# Nanobody variants against a putative addiction module antidote protein

Target, a putative addiction module antidote protein from Hyphomicrobiales: MTIKTIPYDPADDLTDEQDQVEFLAEAFASGDQKFIAAALGAVARARGMSMIAEKAGVTRPALYKALSEAGDPQLSTLLGVVHALGLRLAVEPLAHSAE

Starting nanobody, numbered sequentially along the chain: QVQLQESGGGLVQPGGSLRLSCAASGLKFIYFTMSWVRQAPGEGREWVSSISFRGAQTWYADSVKGRFTIARDNVKNTLYLLMDSLKSDDTAVYYCAKAKGVRPRGEFDYWGQGTQVTVSS

Predicted complex (target, then binder):
């Protein structure tokens, strides 16, 4: 059996803006900090890391580090990235509150 | 190397049930939309169902809505298709596939070998 290890970057699947929004929405809904950081990183890479870093007011190396699975972005960085992507965050009640 | 291995197919009577499994390796499973696609004898491939990377969204072809349930176990890196109320029209080879993008658009990067489902009296 031929063994081929391919580090597949989710950014390669995120060229469509609607996919980017849905990817981030599901990531945020998960509440998983590591996944949220990585998902923002994937979308930022898909859009152009240099451009997102510039709009968010951070260096490219700082943004790569913050938006990795090991990253823990400061709130200002997270909000700057979301805004640079042309998005805003909103809060909704949890599902059982619909009664 | 990405590997997708289906199992759980077989012969079943109309109205019966089957559960298909697809074991995935060689990719970060939790990052990707996964799909089931089927191919009946002498026909092209027909998309059946997809599930988003954490399962928050599921999609079904009209022909299977209400009868089939897609699920995933991201700890075991396994995709499932629970098939109920099976009809002869469901007879096909069922493939596990990794979709391109988040929403299903009929584009897939990787495919399994397929598992045969046969529904006959």
């Amino acid at each position: 059996m031929t063994i081929k290890t391919i580090p597949y970057d989710p950014a390669d699947d995120l060229t469509d803006e609607q996919d980017q929004v849905e990817f981030l929405a599901e990531a945020f809904a998960s509440g998983d900090q590591k996944f949220i950081a990585a998902a923002l990183g994937a979308v930022a890479r898909a859009r152009g890391m240099s451009m997102i870093a510039e709009k968010a007011g951070v260096t490219r190396p700082a943004l790569y580090k913050a938006l990795s699975e090991a990253g823990d972005p400061q709130l200002s960085t997270l909000l700057g990235v979301v805004h640079a992507l042309g998005l805003r965050l909103a809060v909704e009640p949890l599902a059982h509150s619909a009664e | 190397q990405v590997q997708l291995q289906e199992s759980g197919g077989g012969l079943v009577q109309p109205g019966g049930s089957l559960r298909l499994s697809c074991a995935a390796s060689g990719l970060k499973f939790i990052y990707f939309t996964m799909s089931w696609v089927r191919q009946a004898p002498g026909e092209g491939r027909e998309w059946v169902s997809s599930i988003s990377f954490r399962g928050a969204q599921t999609w079904y072809a009209d022909s299977v809505k209400g009868r089939f349930t897609i699920a995933r176990d991201n700890v075991k890196n396994t995709l499932y298709l629970l098939m109920d109320s099976l009809k002869s029209d469901d007879t096909a080879v069922y493939y596990c596939a990794k979709a391109k993008g988040v929403r299903p658009r009929g584009e897939f990067d990787y495919w399994g070998q397929g598992t045969q489902v046969t529904v006959s009296s």

All structures and changes in binding described here came from computation, with none measured experimentally.

## Trial 1: Position 30

Substituting I to L at position 30, in the nanobody's CDR1, weakened predicted binding. I30 had only grazed target F35, and the leucine variant could not be placed reliably on the target. So light a contact did not explain the loss, and the starting sequence remained the working design.

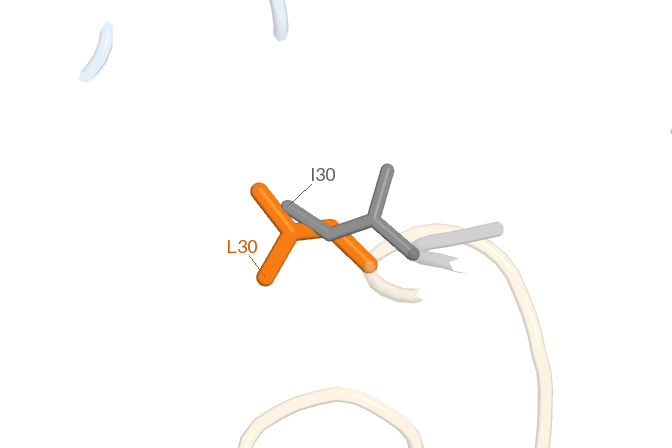
I to L at position 30, with the old side chain gray and the new one orange; target residues, blue in close-ups, were too distant to be drawn here. Throughout, dashed lines are the polar contacts of just the one model drawn; only those that persist from model to model count as bonds in the text.

## Trial 2: Position 54

In CDR2, R to I at position 54 was predicted to be tolerated, with little net change. Isoleucine kept the backbone hydrogen bond to target E26 and the packing against E26 and S30. It gave up contact with target F35 and the salt bridge to D32, while binder A56 lost its hold on E26. The salt bridge therefore seemed dispensable, but without a gain the working design kept R54.

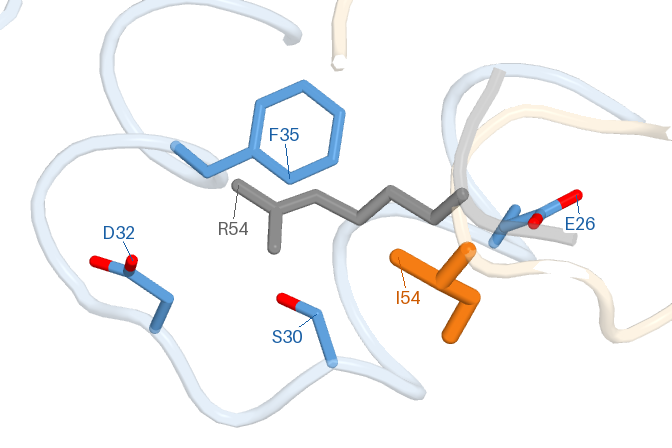
R to I at position 54, beside target E26, S30, D32 and F35.

## Trial 3: Position 101

The modelled interaction got weaker with G to Y at position 101, in CDR3. Glycine had sat just within reach of target D13 and D19, and the variant had no dependable binding geometry. A large ring may have crowded this spot or disturbed the loop's shape.

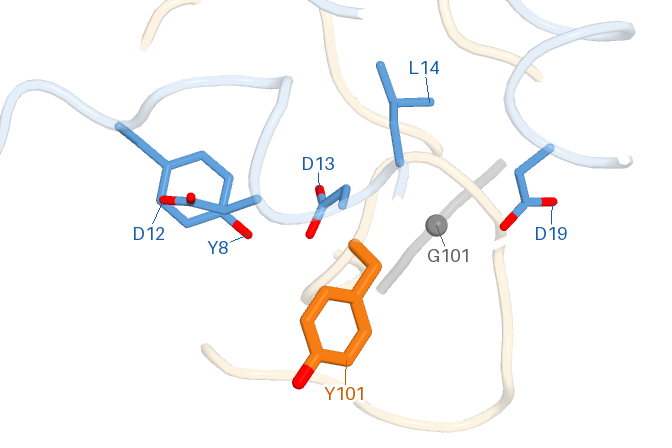
G to Y at position 101, overlaid on the earlier pose near target D13, L14 and D19.

## Trial 4: Position 102

V to E at position 102 was predicted to be damaging. This CDR3 valine had rested against target D19 and F23, whereas glutamate left the complex uncertain. A negative charge was probably a poor match for both an aspartate and a hydrophobic ring, and V102 was retained.

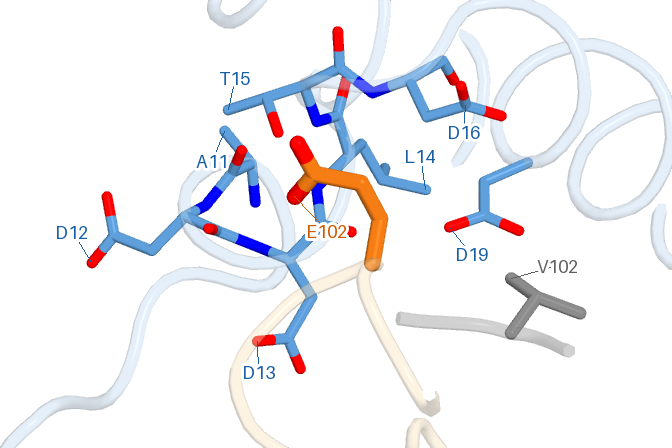
V to E at position 102, overlaid on the earlier pose near target D13, D16 and D19.

## Trial 5: Position 31

Predicted binding was stronger after Y to W at position 31, in CDR1. Tyrosine had packed against target P10 and F35 and hydrogen-bonded to E69. Tryptophan lost that bond but kept both packing partners and added F23, A38, A39 and A42. Its larger ring system apparently filled this hydrophobic patch more completely, and W31 entered the working design.

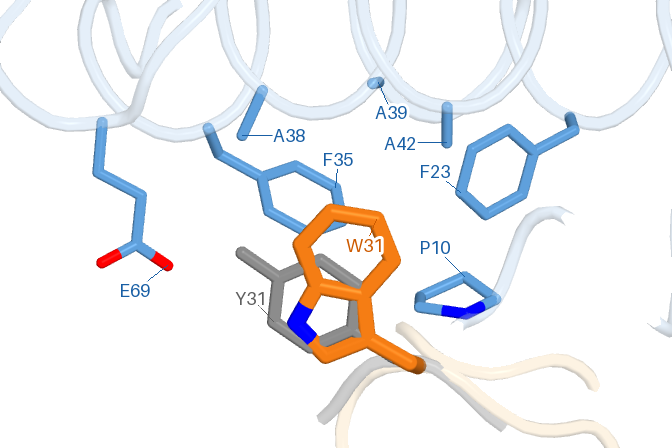
Y to W at position 31, among target P10, F23, F35, A38, A39, A42 and E69.

## Trial 6: Position 31

W to I at position 31 made the modelled interaction much weaker. Tryptophan had spanned the target patch from P10 to the helical F23, F35 and alanines, while isoleucine yielded no trustworthy placement. Hydrophobicity alone seemed insufficient, perhaps because a short, branched side chain could not cover the same area.

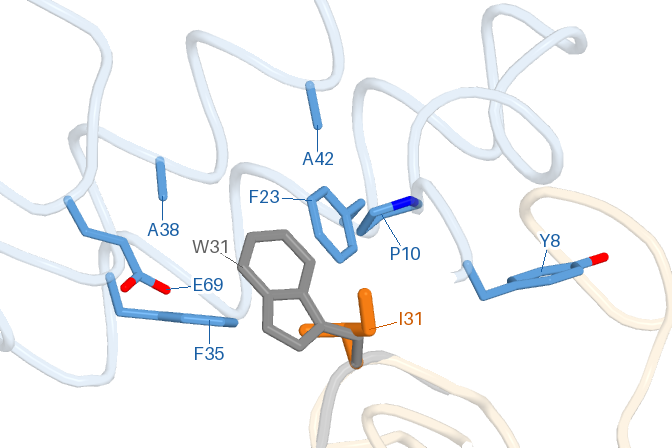
W to I at position 31, overlaid on the earlier pose with target P10, F23, F35, A38 and A42.

## Trial 7: Position 103

In CDR3, R to Y at position 103 was predicted to be severely damaging. Arginine had lain against target E22 and formed a salt bridge with it. The variant's contacts could not be assigned with confidence, but losing a positive charge beside this acidic helix was a plausible cause.

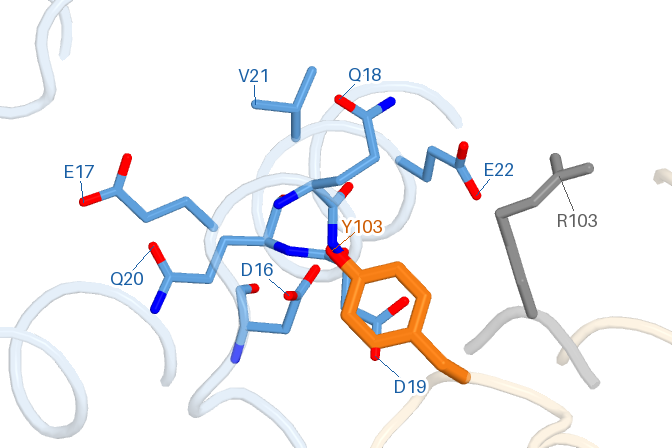
R to Y at position 103, overlaid on the earlier pose along target D16 through E22.

## Trial 8: Position 54

With R to Y at position 54, predicted binding was weaker. In the working design, arginine touched target E26 and S30 and bonded to E26 through its backbone; with tyrosine, the docking was uncertain. Since isoleucine had been tolerated earlier, the ring's shape or bulk was a likelier problem than the missing charge.

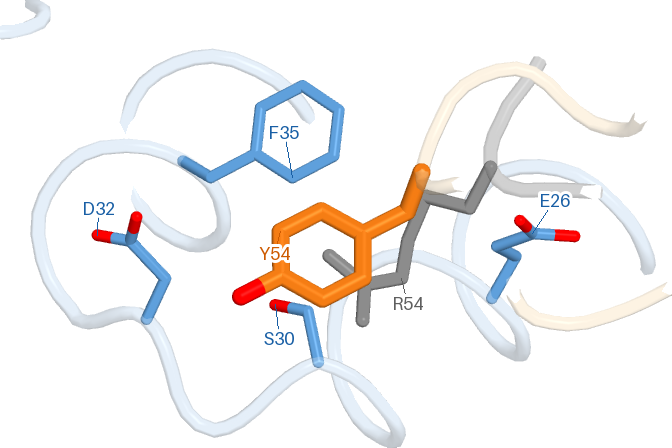
R to Y at position 54, with target E26, S30, D32 and F35.

## Trial 9: Position 103

R to K at position 103 weakened the modelled interaction. Arginine's packing and salt bridge with target E22 gave way to glancing contacts with Q18, D19 and E22. The nanobody also shifted, and its V102 lost a backbone hydrogen bond to target D19. Charge alone apparently could not replace arginine's reach and broad guanidinium group.

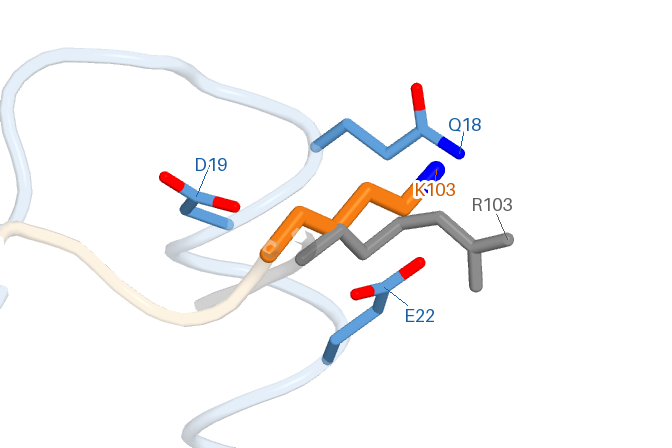
R to K at position 103, near target Q18, D19 and E22.

## Trial 10: Position 32

The CDR1 substitution F to L at position 32 was predicted to be advantageous. Phenylalanine had contacted target Y8 and D13, whereas leucine contacted only Y8. The smaller side chain may have eased crowding beside the charged D13, although the contacts did not establish this. L32 joined W31 in the working design.

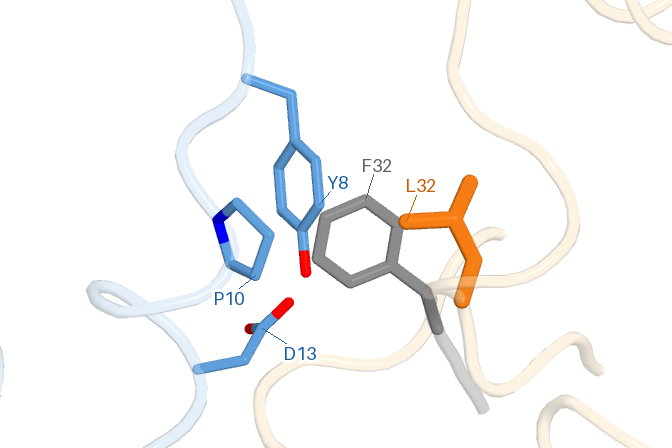
F to L at position 32, beside target Y8, P10 and D13.

## Trial 11: Position 52

Predicted binding became far weaker with S to N at position 52, in CDR2. Serine had hydrogen-bonded to target E26, but asparagine made no lasting contact. Binder R54 also lost its backbone bond and packing with E26, and binder I30 left target F35, although W31 gained contact with target A42. The longer amide probably disrupted the loop's fit around E26.

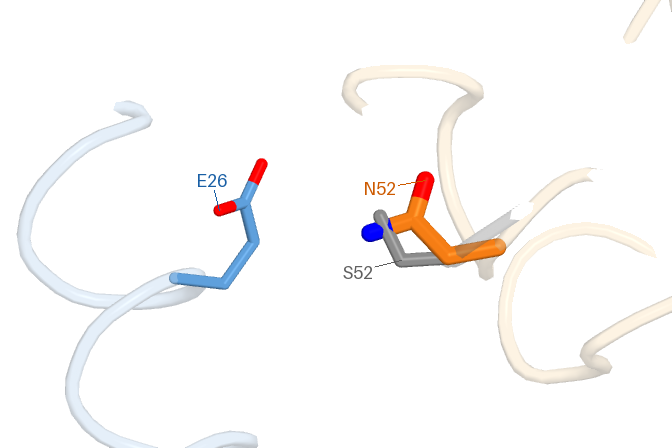
S to N at position 52, with target E26.

## Trial 12: Position 31

W to F at position 31 was predicted to be highly damaging. Phenylalanine still met target P10, F23, F35 and A38 but no longer reached A39. That modest difference hardly explained so large a drop, though the result agreed with tyrosine and isoleucine in suggesting that the patch suited a full indole ring.

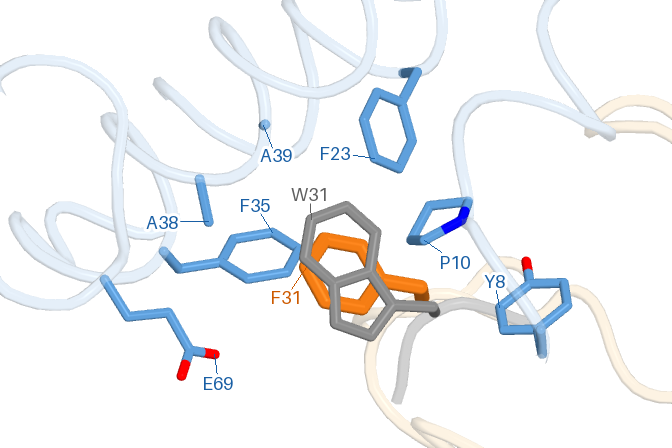
W to F at position 31, among target P10, F23, F35, A38 and A39.

## Trial 13: Position 103

The modelled interaction weakened sharply after R to N at position 103. In this working design, arginine formed salt bridges with target D16 and D19, packed against Q18 and E22, and bonded to D19 through its backbone. No reliable arrangement emerged for asparagine, which presumably lacked both the length and the charge for this acidic stretch.

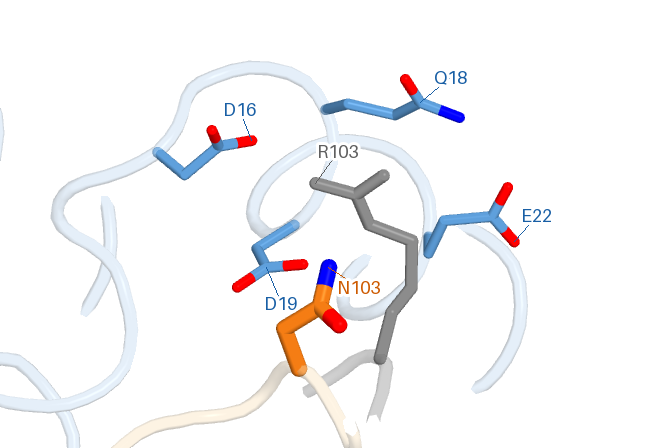
R to N at position 103, overlaid on the earlier pose with target D16, Q18, D19 and E22.

## Trial 14: Position 55

G to K at position 55 left predicted binding much weaker. The backbone of this CDR2 glycine had hydrogen-bonded to target E26, and the lysine variant's placement was unresolved. Although lysine offered a complementary charge, the turn may have depended on backbone angles most accessible to glycine.

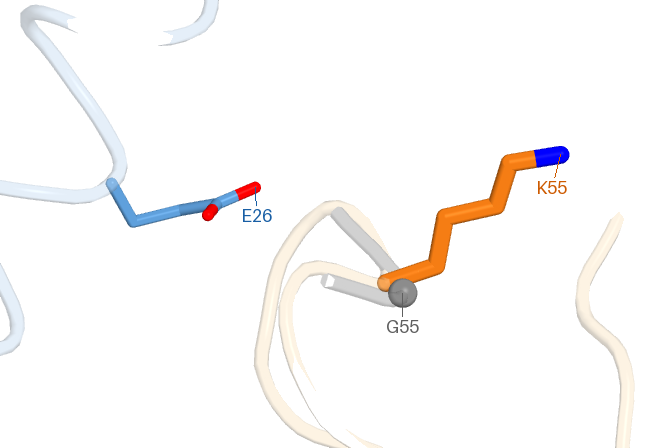
G to K at position 55, near target E26.

## Trial 15: Position 28

With K to P at position 28, in CDR1, the modelled interaction got stronger. Lysine had made no consistent contact, whereas proline lay against target Y8; elsewhere, binder R54 lost contact with target S30. Proline often packs well on aromatic rings and may also have stiffened the loop. P28 was carried into the working design.

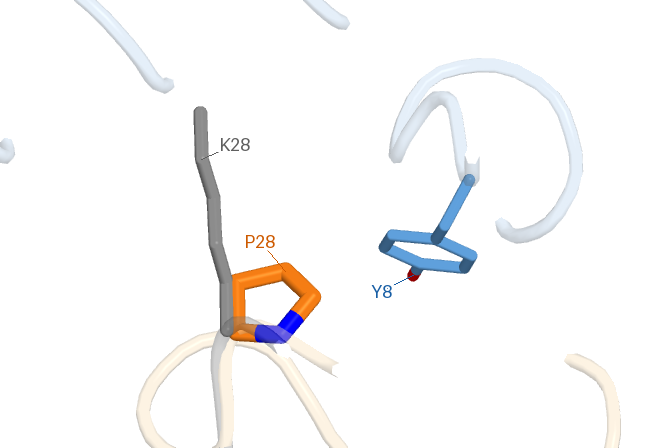
K to P at position 28, beside target Y8.

## Trial 16: Position 52

S to G at position 52 was predicted to be strongly damaging. Glycine offered nothing in place of serine's hydrogen bond to target E26. Binder R54 again lost its backbone bond and packing with E26, and binder F53 lost contact with target A27. Together with the asparagine result, this suggested that serine's small hydroxyl helped organize the loop.

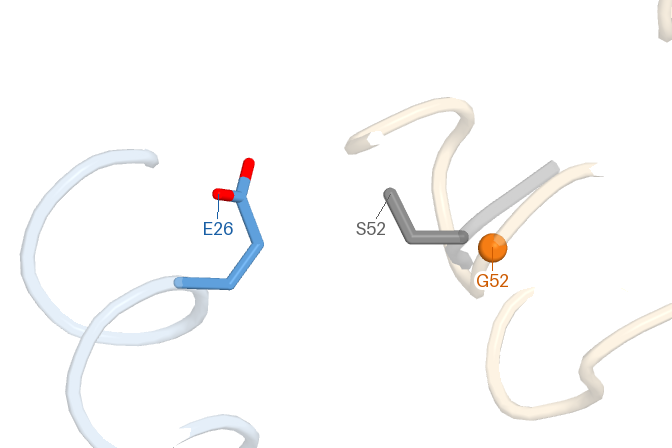
S to G at position 52, with target E26.

## Trial 17: Position 28

Predicted binding was weaker with P to F at position 28. Both residues packed against target Y8, but binder L27 now lost its own Y8 contact. Binder R54 also traded its salt bridge with target D32 for packing on S30. Proline's advantage may thus have included shaping the loop, and P28 stayed.

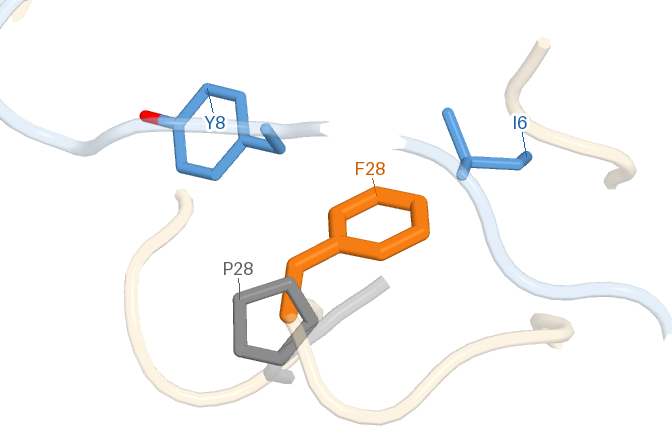
P to F at position 28, near target I6 and Y8.

## Final design

The best design combined K to P at position 28, Y to W at position 31 and F to L at position 32. Its predicted binding was far stronger than that of the starting nanobody, and its interface was modelled with confidence.

Final sequence: QVQLQESGGGLVQPGGSLRLSCAASGLPFIWLTMSWVRQAPGEGREWVSSISFRGAQTWYADSVKGRFTIARDNVKNTLYLLMDSLKSDDTAVYYCAKAKGVRPRGEFDYWGQGTQVTVSS

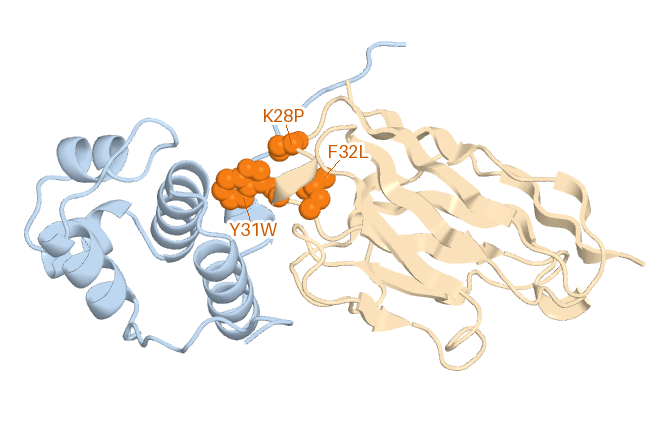
The whole final complex, with the target pale blue, the nanobody pale orange and the side chains that differ from the start as orange spheres.

## What the predictions favored

In CDR1, the predictions favored tryptophan at position 31, covering target P10, F23, F35, A38, A39 and A42. Proline at 28 and leucine at 32 supplied compact packing around target Y8, and isoleucine was preferred to leucine at 30.

In CDR2, they favored serine at 52 and glycine at 55, with the S52 hydroxyl and the backbone of residues 54 to 56 holding target E26. Binder F53 packed alongside but was never varied, while position 54 accepted arginine or isoleucine.

In CDR3, they favored glycine at 101, valine at 102 and arginine at 103 against the target's acidic D13, D16, D19 and E22. Binder K98 and R105, also never varied, added salt bridges there.

The substitutions to avoid, according to the predictions, were smaller side chains at 31, replacements for S52, G55 or R103, the aromatic residues tried at 28, 54 and 101, and a negative charge at 102.